Target, a DUF3568 family protein from Planctomycetota: MKTRIIWAALLSTVALAPLGCKTTIVDPVSQSRATYRMGKLTAEEPREIDAVYTASEQAMSELGLKVVQRTKDALQAELVARDAQDKKVSVKLLSITKDTTRVTIDISPVEKAQRIHSAIRDNLGL

Starting nanobody, numbered sequentially along the chain: QVQLQESGGGLVQAGGSLRLSCAASGRTDNILMYAWFRQTPGKEREFVAAINLRDDYTLYADSVKGRLTISRGNAKNTVSLQMNVLKPDDTAVYYCAALSEDSDYGFDYWGQGTQVTVSS

This is the structural model for those sequences.
Amino acid sequence: MKTRIIWAALLSTVALAPLGCKTTIVDPVSQSRATYRMGKLTAEEPREIDAVYTASEQAMSELGLKVVQRTKDALQAELVARDAQDKKVSVKLLSITKDTTRVTIDISPVEKAQRIHSAIRDNLGL
Amino acid sequence: QVQLQESGGGLVQAGGSLRLSCAASGRTDNILMYAWFRQTPGKEREFVAAINLRDDYTLYADSVKGRLTISRGNAKNTVSLQMNVLKPDDTAVYYCAALSEDSDYGFDYWGQGTQVTVSS
Repeated sequence: MKTRIIWAALLSTVALAPLGCKTTIVDPVSQSRATYRMGKLTAEEPREIDAVYTASEQAMSELGLKVVQRTKDALQAELVARDAQDKKVSVKLLSITKDTTRVTIDISPVEKAQRIHSAIRDNLGL
Repeated sequence: QVQLQESGGGLVQAGGSLRLSCAASGRTDNILMYAWFRQTPGKEREFVAAINLRDDYTLYADSVKGRLTISRGNAKNTVSLQMNVLKPDDTAVYYCAALSEDSDYGFDYWGQGTQVTVSS
């Protein structure tokens, strides 16, 4: 019995190319939206920063990323981790409103960033 | 594209008050947040207060809650930082910063800073 599950986090929408190198990404399963630019995935999540911080730390642990640095205040937070090849991964959080947090995931290629983003959203119940 | 200019800094005795102002000019229609940061020599710049223009929500560092208040200024494209019950530890250069809607990171625009000195 062979079961092959191919996670194809597809680039569904290319919104604008002429003004900068931004790509809009719509996950066809979750309908979530993110932008990817210069090795960084950015999305806004409808959760306050403390919840997103906890979800992000959990997501990094679940994905085998070793968190080596943590900073957090009322406005922003950062989690820095290393993967199995000792490559740096950072997740930056910014409180946009009392109930909205901007998440920026700094890793290449985009598929790795999407996997972290999806894990964060799962941990938030999104 | 956006220029920020702080004003209102100066020398004040402990327990006193100051009001800082920040005026933004240029392409300001895309600004999401204004914030104040401060920095003492030899230390990292630290967050003080922010105001989100989308819903007027305000955020404060724990060290300043109840003493400092950020608000929109009376003039268009201005924000103010009311600073009460000032302590010598509040001595720093205070920076106004602005975050645009399309920023990938933190704050895109910074003023040159205004010195606040609190003497005992």

All structures and binding effects described here come from computation, not from experiment.

## Trial 1

Leu59Tyr in CDR2 and Glu101Gln in CDR3 lowered predicted affinity. Tyr59 kept leucine's packing against target Leu75 and added a hydrogen bond to Ser95, while Gln101 made a backbone hydrogen bond to target Arg102. The binder's Arg54, however, lost its salt bridge to Glu44, which may have outweighed these gains. The starting sequence remained the working design.

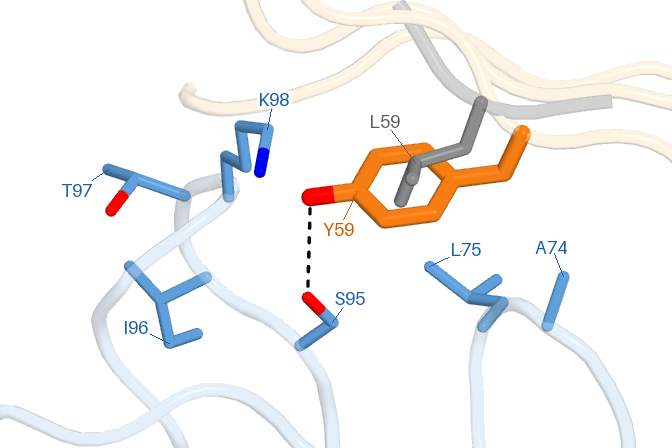
Leu59Tyr near target Leu75 and Ser95, with the old side chain gray, the new one orange and target residues blue. Only one of the repeated predictions is pictured each time, with dashes for its possible hydrogen bonds; the discussion ignores those that don't recur across predictions.

## Trial 2

With Asp104Gln and Tyr105Arg, both in CDR3, predicted affinity was essentially unchanged, and neither was kept. Gln104 replaced aspartate's salt bridge to target Arg37 with hydrogen bonds and packing at Arg37 and Lys40. Tyr105 had rested on target Lys40 and Lys92, whereas arginine only grazed Lys40. A gain and a loss may have cancelled.

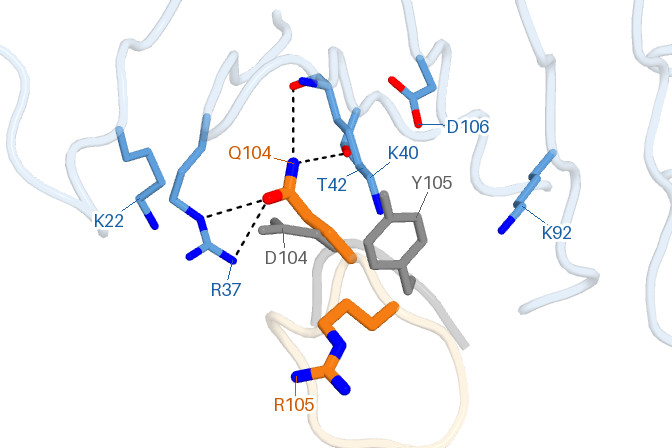
Asp104Gln and Tyr105Arg beside target Arg37, Lys40 and Lys92.

## Trial 3

Combining Arg54Glu in CDR2 with Leu99Asp and Asp104Pro in CDR3 gave a poorer predicted binder. Asp99 traded packing on target Leu94 for a salt bridge to Arg102. Meanwhile, Glu54 and Pro104 gave up salt bridges to target Glu44 and Arg37, respectively, and made little contact in return.

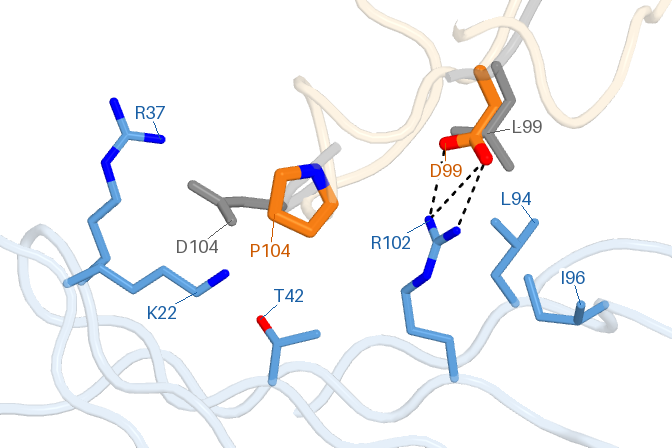
Asp104Pro and Leu99Asp with target Arg37, Leu94 and Arg102.

## Trial 4

Predicted affinity rose with Leu53Trp in CDR2 and Asp104Leu, and this became the working design. Position 53 made no steady contact before or after. Leu104 exchanged the salt bridge for packing against target Arg37 and Met38, plausibly because arginine's long stem and methionine both offer nonpolar surface.

Elsewhere, binder Tyr57 and Tyr105 gained hydrogen bonds to Ser95 and Ser90, respectively. Binder Arg54 lost both its bridge to Glu44 and its proximity to the like-charged Arg102. Neither mutation can be credited alone.

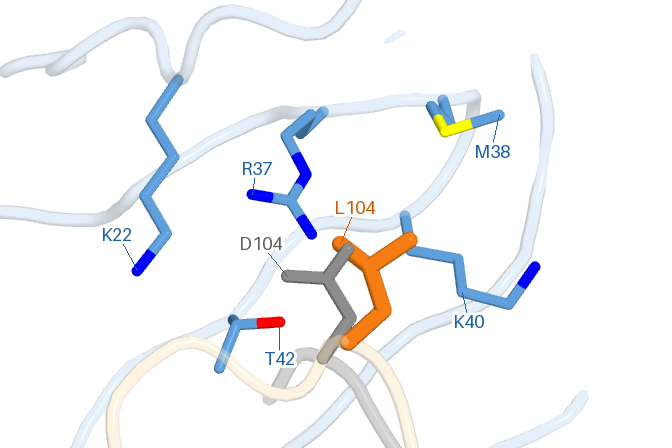
Asp104Leu next to target Arg37 and Met38.

## Trial 5

Asp102Gly and Tyr105Phe, both in CDR3, left predicted affinity about level and were not carried forward. Gly102 lost a backbone hydrogen bond to target Arg37. Phe105, lacking a hydroxyl, lost the bond to target Ser90 and kept only its packing on Lys40. The lost contacts therefore seemed dispensable here.

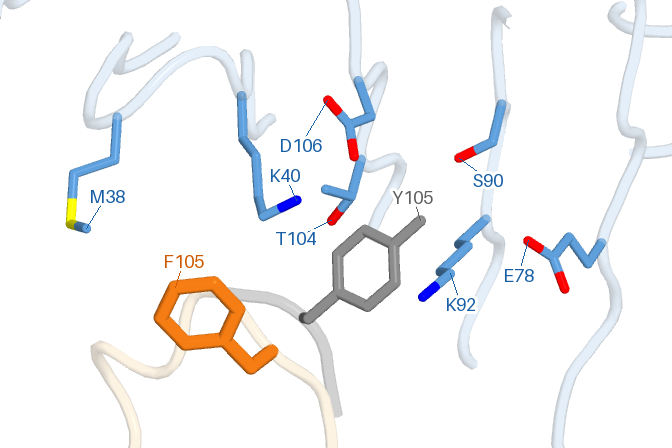
Tyr105Phe among target Lys40, Ser90 and Lys92.

## Trial 6

Together, Leu59Tyr, Leu99Thr and Leu104Phe were expected to reduce affinity sharply. Tyr59 again hydrogen-bonded to target Ser95, but the neighboring binder Tyr57 lost its own bond there and its packing on Ile96 and Thr97. Thr99 left target Leu94 for a hydrogen bond to Arg102, and Phe104 extended its packing to Lys40. Dislodging Tyr57 may have cost more than the new contacts supplied.

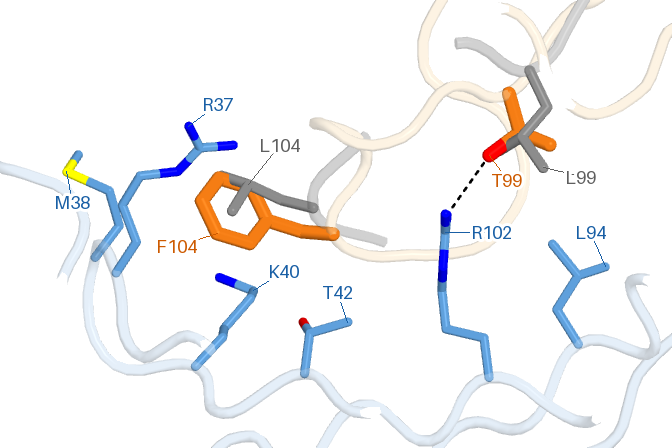
Leu104Phe and Leu99Thr with target Arg37, Met38, Leu94 and Arg102.

## Trial 7

Predicted affinity fell with Leu32Trp in CDR1 and Leu104Gln. The larger Trp32 reached beyond target Ile96 to Glu44 and Arg102. Gln104 gained hydrogen bonds but stopped packing on target Met38, and binder Tyr57 lost its bond to Ser95. Those losses may explain the decline.

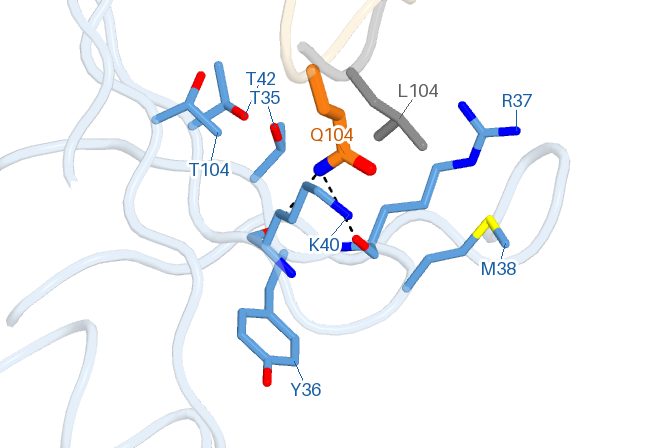
Leu104Gln near target Arg37, Met38 and Lys40.

## Trial 8

Met33Arg in CDR1, Asn52Arg in CDR2 and Leu104Phe produced a far poorer predicted binder. No reliable binding pose emerged, so the new contacts were unknown. Met33 had packed on target Ile96, and Asn52 had hydrogen-bonded to its backbone. Long, charged arginines probably suited that nonpolar spot badly, especially on a target face already rich in positive charge.

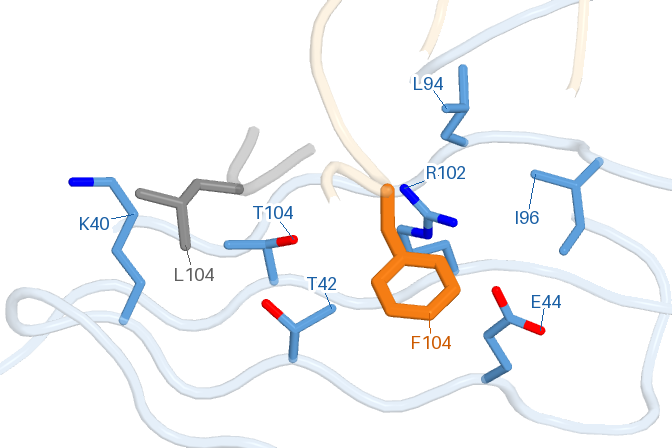
Leu104Phe near target Lys40 and Thr42, with the variant laid onto the earlier design's pose.

## Trial 9

Tyr57Thr in CDR2, paired with Tyr105Phe, caused a large fall in predicted affinity. Tyr57 had hydrogen-bonded to target Ser95 and lain across Ile96, Thr97 and Lys98, a stretch the short threonine scarcely reached. Binder Leu59 also lost contact with Ala74 and Leu75. Phe105 again packed only on target Lys40, and since that was tolerated in trial 5, Tyr57Thr was the likelier cause.

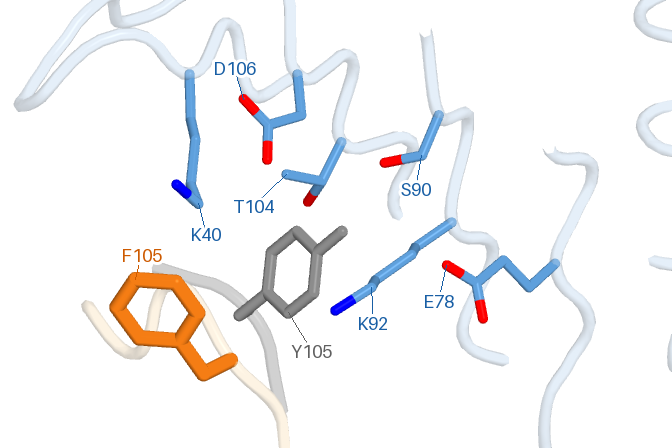
Tyr105Phe with target Lys40, Ser90 and Lys92.

## Trial 10

Arg54Asn and Leu99Glu were expected to reduce affinity greatly. Neither residue at position 54 held a steady contact. Glu99 still packed on target Leu94 and added a salt bridge to Arg102, but binder Tyr57 lost its bond to Ser95. Placing a charge against nonpolar Leu94 may have been costly, since charged groups must shed water to pack.

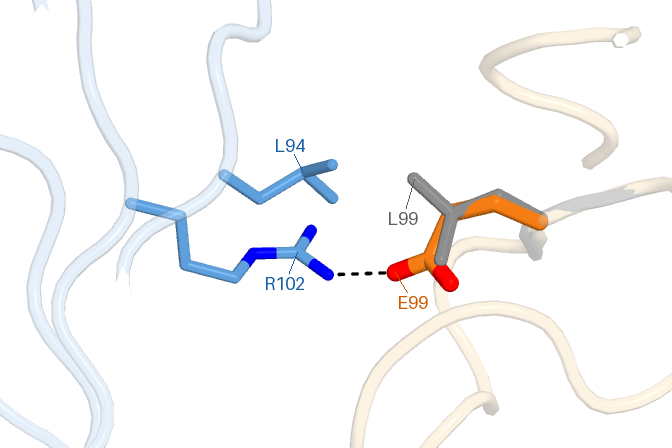
Leu99Glu beside target Leu94 and Arg102.

## Trial 11

Three CDR3 mutations, Leu104Gln, Tyr105Arg and Phe107Trp, lowered predicted affinity. Trp107 packed on target Leu75 as phenylalanine had, while Gln104 hydrogen-bonded to Arg37 and Lys40 but left Met38. Arg105 lost nearly all of tyrosine's contacts, perhaps repelled by the target's lysines.

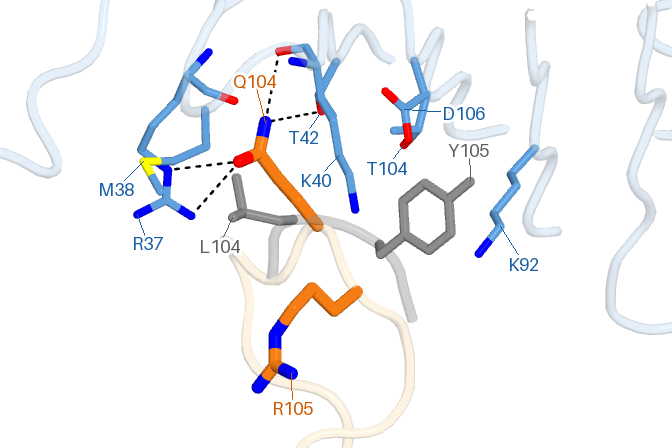
Leu104Gln and Tyr105Arg with target Arg37, Met38, Lys40 and Lys92.

## Trial 12

The variant carrying Leu99Trp and Leu104Asn was a poorer predicted binder. Trp99 remained on target Leu94, but the polar Asn104 left Arg37 and Met38 and packed only on Lys40. Binder Tyr57 and Tyr105 both lost their hydrogen bonds, and a new salt bridge from Glu101 to target Arg102 apparently did not compensate.

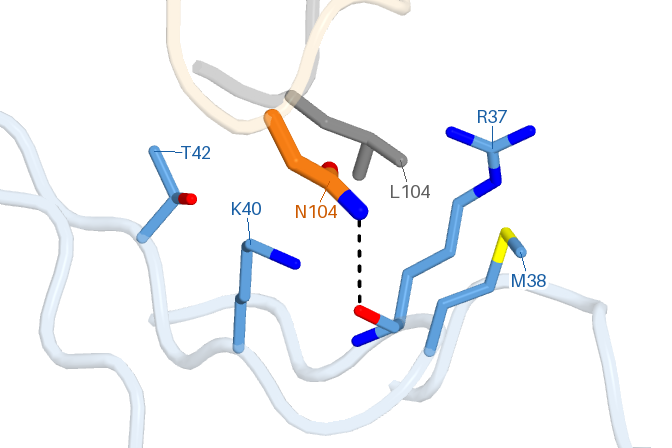
Leu104Asn near target Arg37, Met38 and Lys40.

## Trial 13

Predicted affinity fell steeply with Leu59Phe and Phe107Gln. Phe59 shifted from target Ala74 and Leu75 toward Ser95 and Thr97, and Gln107 made no steady contact, so Leu75 lost two nonpolar partners. Binder Met33 and Tyr57 also came off Ile96, and Tyr57 lost its bond to Ser95. As in trial 6, a ring at position 59 may have crowded Tyr57.

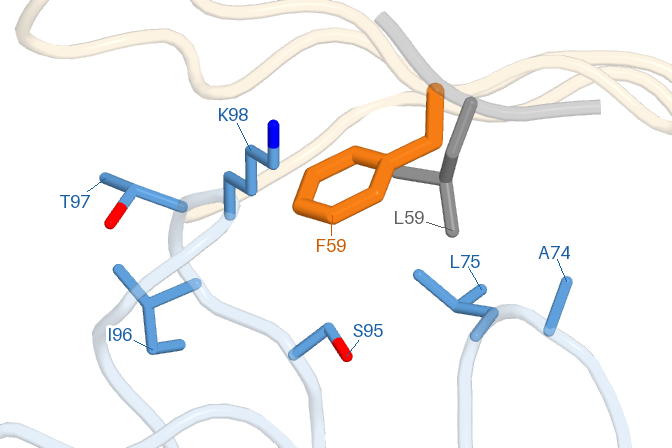
Leu59Phe with target Ala74, Leu75, Ser95 and Thr97.

## Trial 14

Asp56Gly in CDR2, Leu99Ile and Glu101Ser were expected to enhance affinity, and all entered the working design. Position 56 still had no steady contact. Ile99 preserved the nonpolar packing on target Leu94, now joined by binder Met33, and Ser101 kept the backbone hydrogen bond to Arg102. Binder Leu32 and Tyr105 lost some contacts, so the interface offered no clear explanation for the gain.

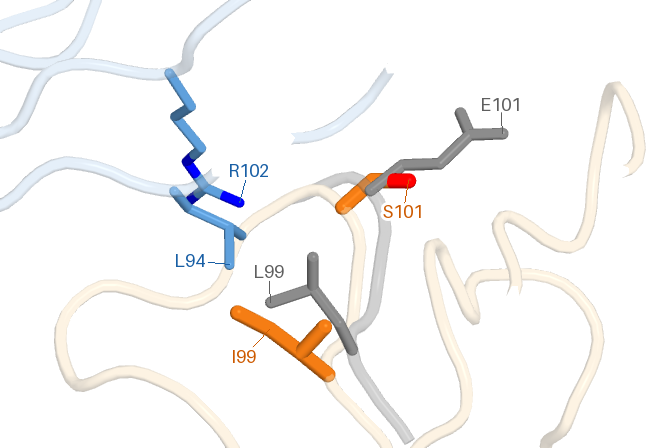
Leu99Ile and Glu101Ser beside target Leu94 and Arg102.

## Trial 15

Asp55Thr and Leu59Pro, both in CDR2, gave a better predicted binder, which became the working design. Thr55, like aspartate, only brushed the target around Thr97. Pro59 touched target Ala74 and Leu75 more lightly than leucine had, while binder Tyr57 gained packing on Ser95. The compact proline may have let Tyr57 settle, although the two mutations were not separated.

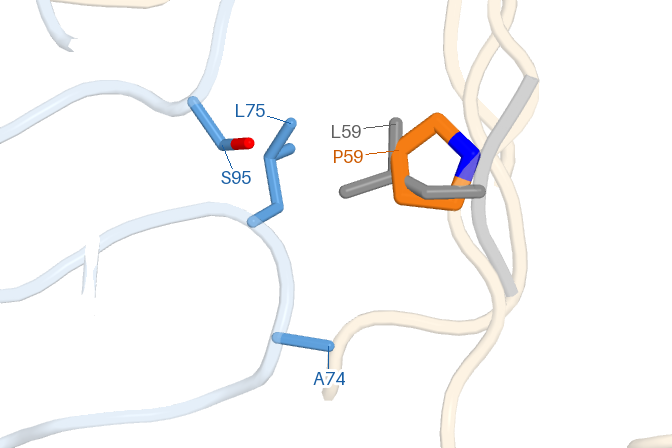
Leu59Pro near target Ala74, Leu75 and Ser95.

## The final design

Trial 15 gave the best design overall, a far better predicted binder than the start, with a confidently modelled interface. It carried Leu53Trp, Asp55Thr, Asp56Gly, Leu59Pro, Leu99Ile, Glu101Ser and Asp104Leu.

Final sequence: QVQLQESGGGLVQAGGSLRLSCAASGRTDNILMYAWFRQTPGKEREFVAAINWRTGYTPYADSVKGRLTISRGNAKNTVSLQMNVLKPDDTAVYYCAAISSDSLYGFDYWGQGTQVTVSS

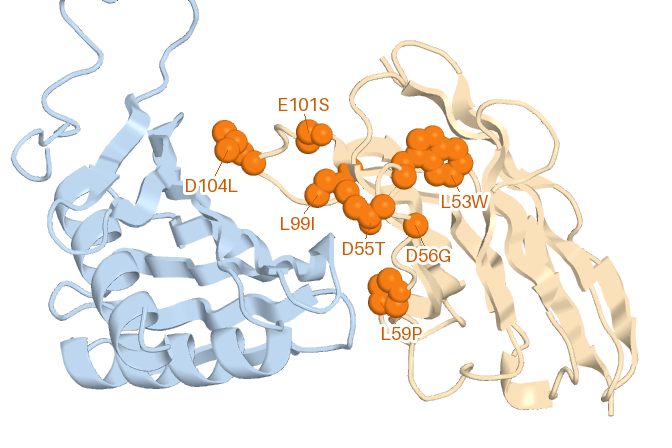
The final complex, with the target pale blue, the binder pale orange and side chains that differ from the start as orange spheres.

The predictions favored nonpolar cover for target Leu75, supplied by binder Met33, Phe107 and framework Phe47, with help from Ala50. Along target Ser95 to Lys98, they favored Tyr57 for both packing and hydrogen bonding, with Asn52 bonding to the Ile96 backbone and Met33 covering Leu94 and Ile96.

In CDR3, the preferred choices were leucine at 104 against target Arg37 and Met38, an aromatic ring at 105 against Lys40, and leucine or isoleucine at 99. Binder positions 101 and 102 contributed backbone hydrogen bonds.

Because mutations came in groups, the warnings are inferences. The predictions argued against shrinking Tyr57, rings at 59, arginines at 33 and 52, and polar replacements for Leu99, Leu104 or Phe107. Despite this target's many basic residues, they favored well-fitted packing over added salt bridges.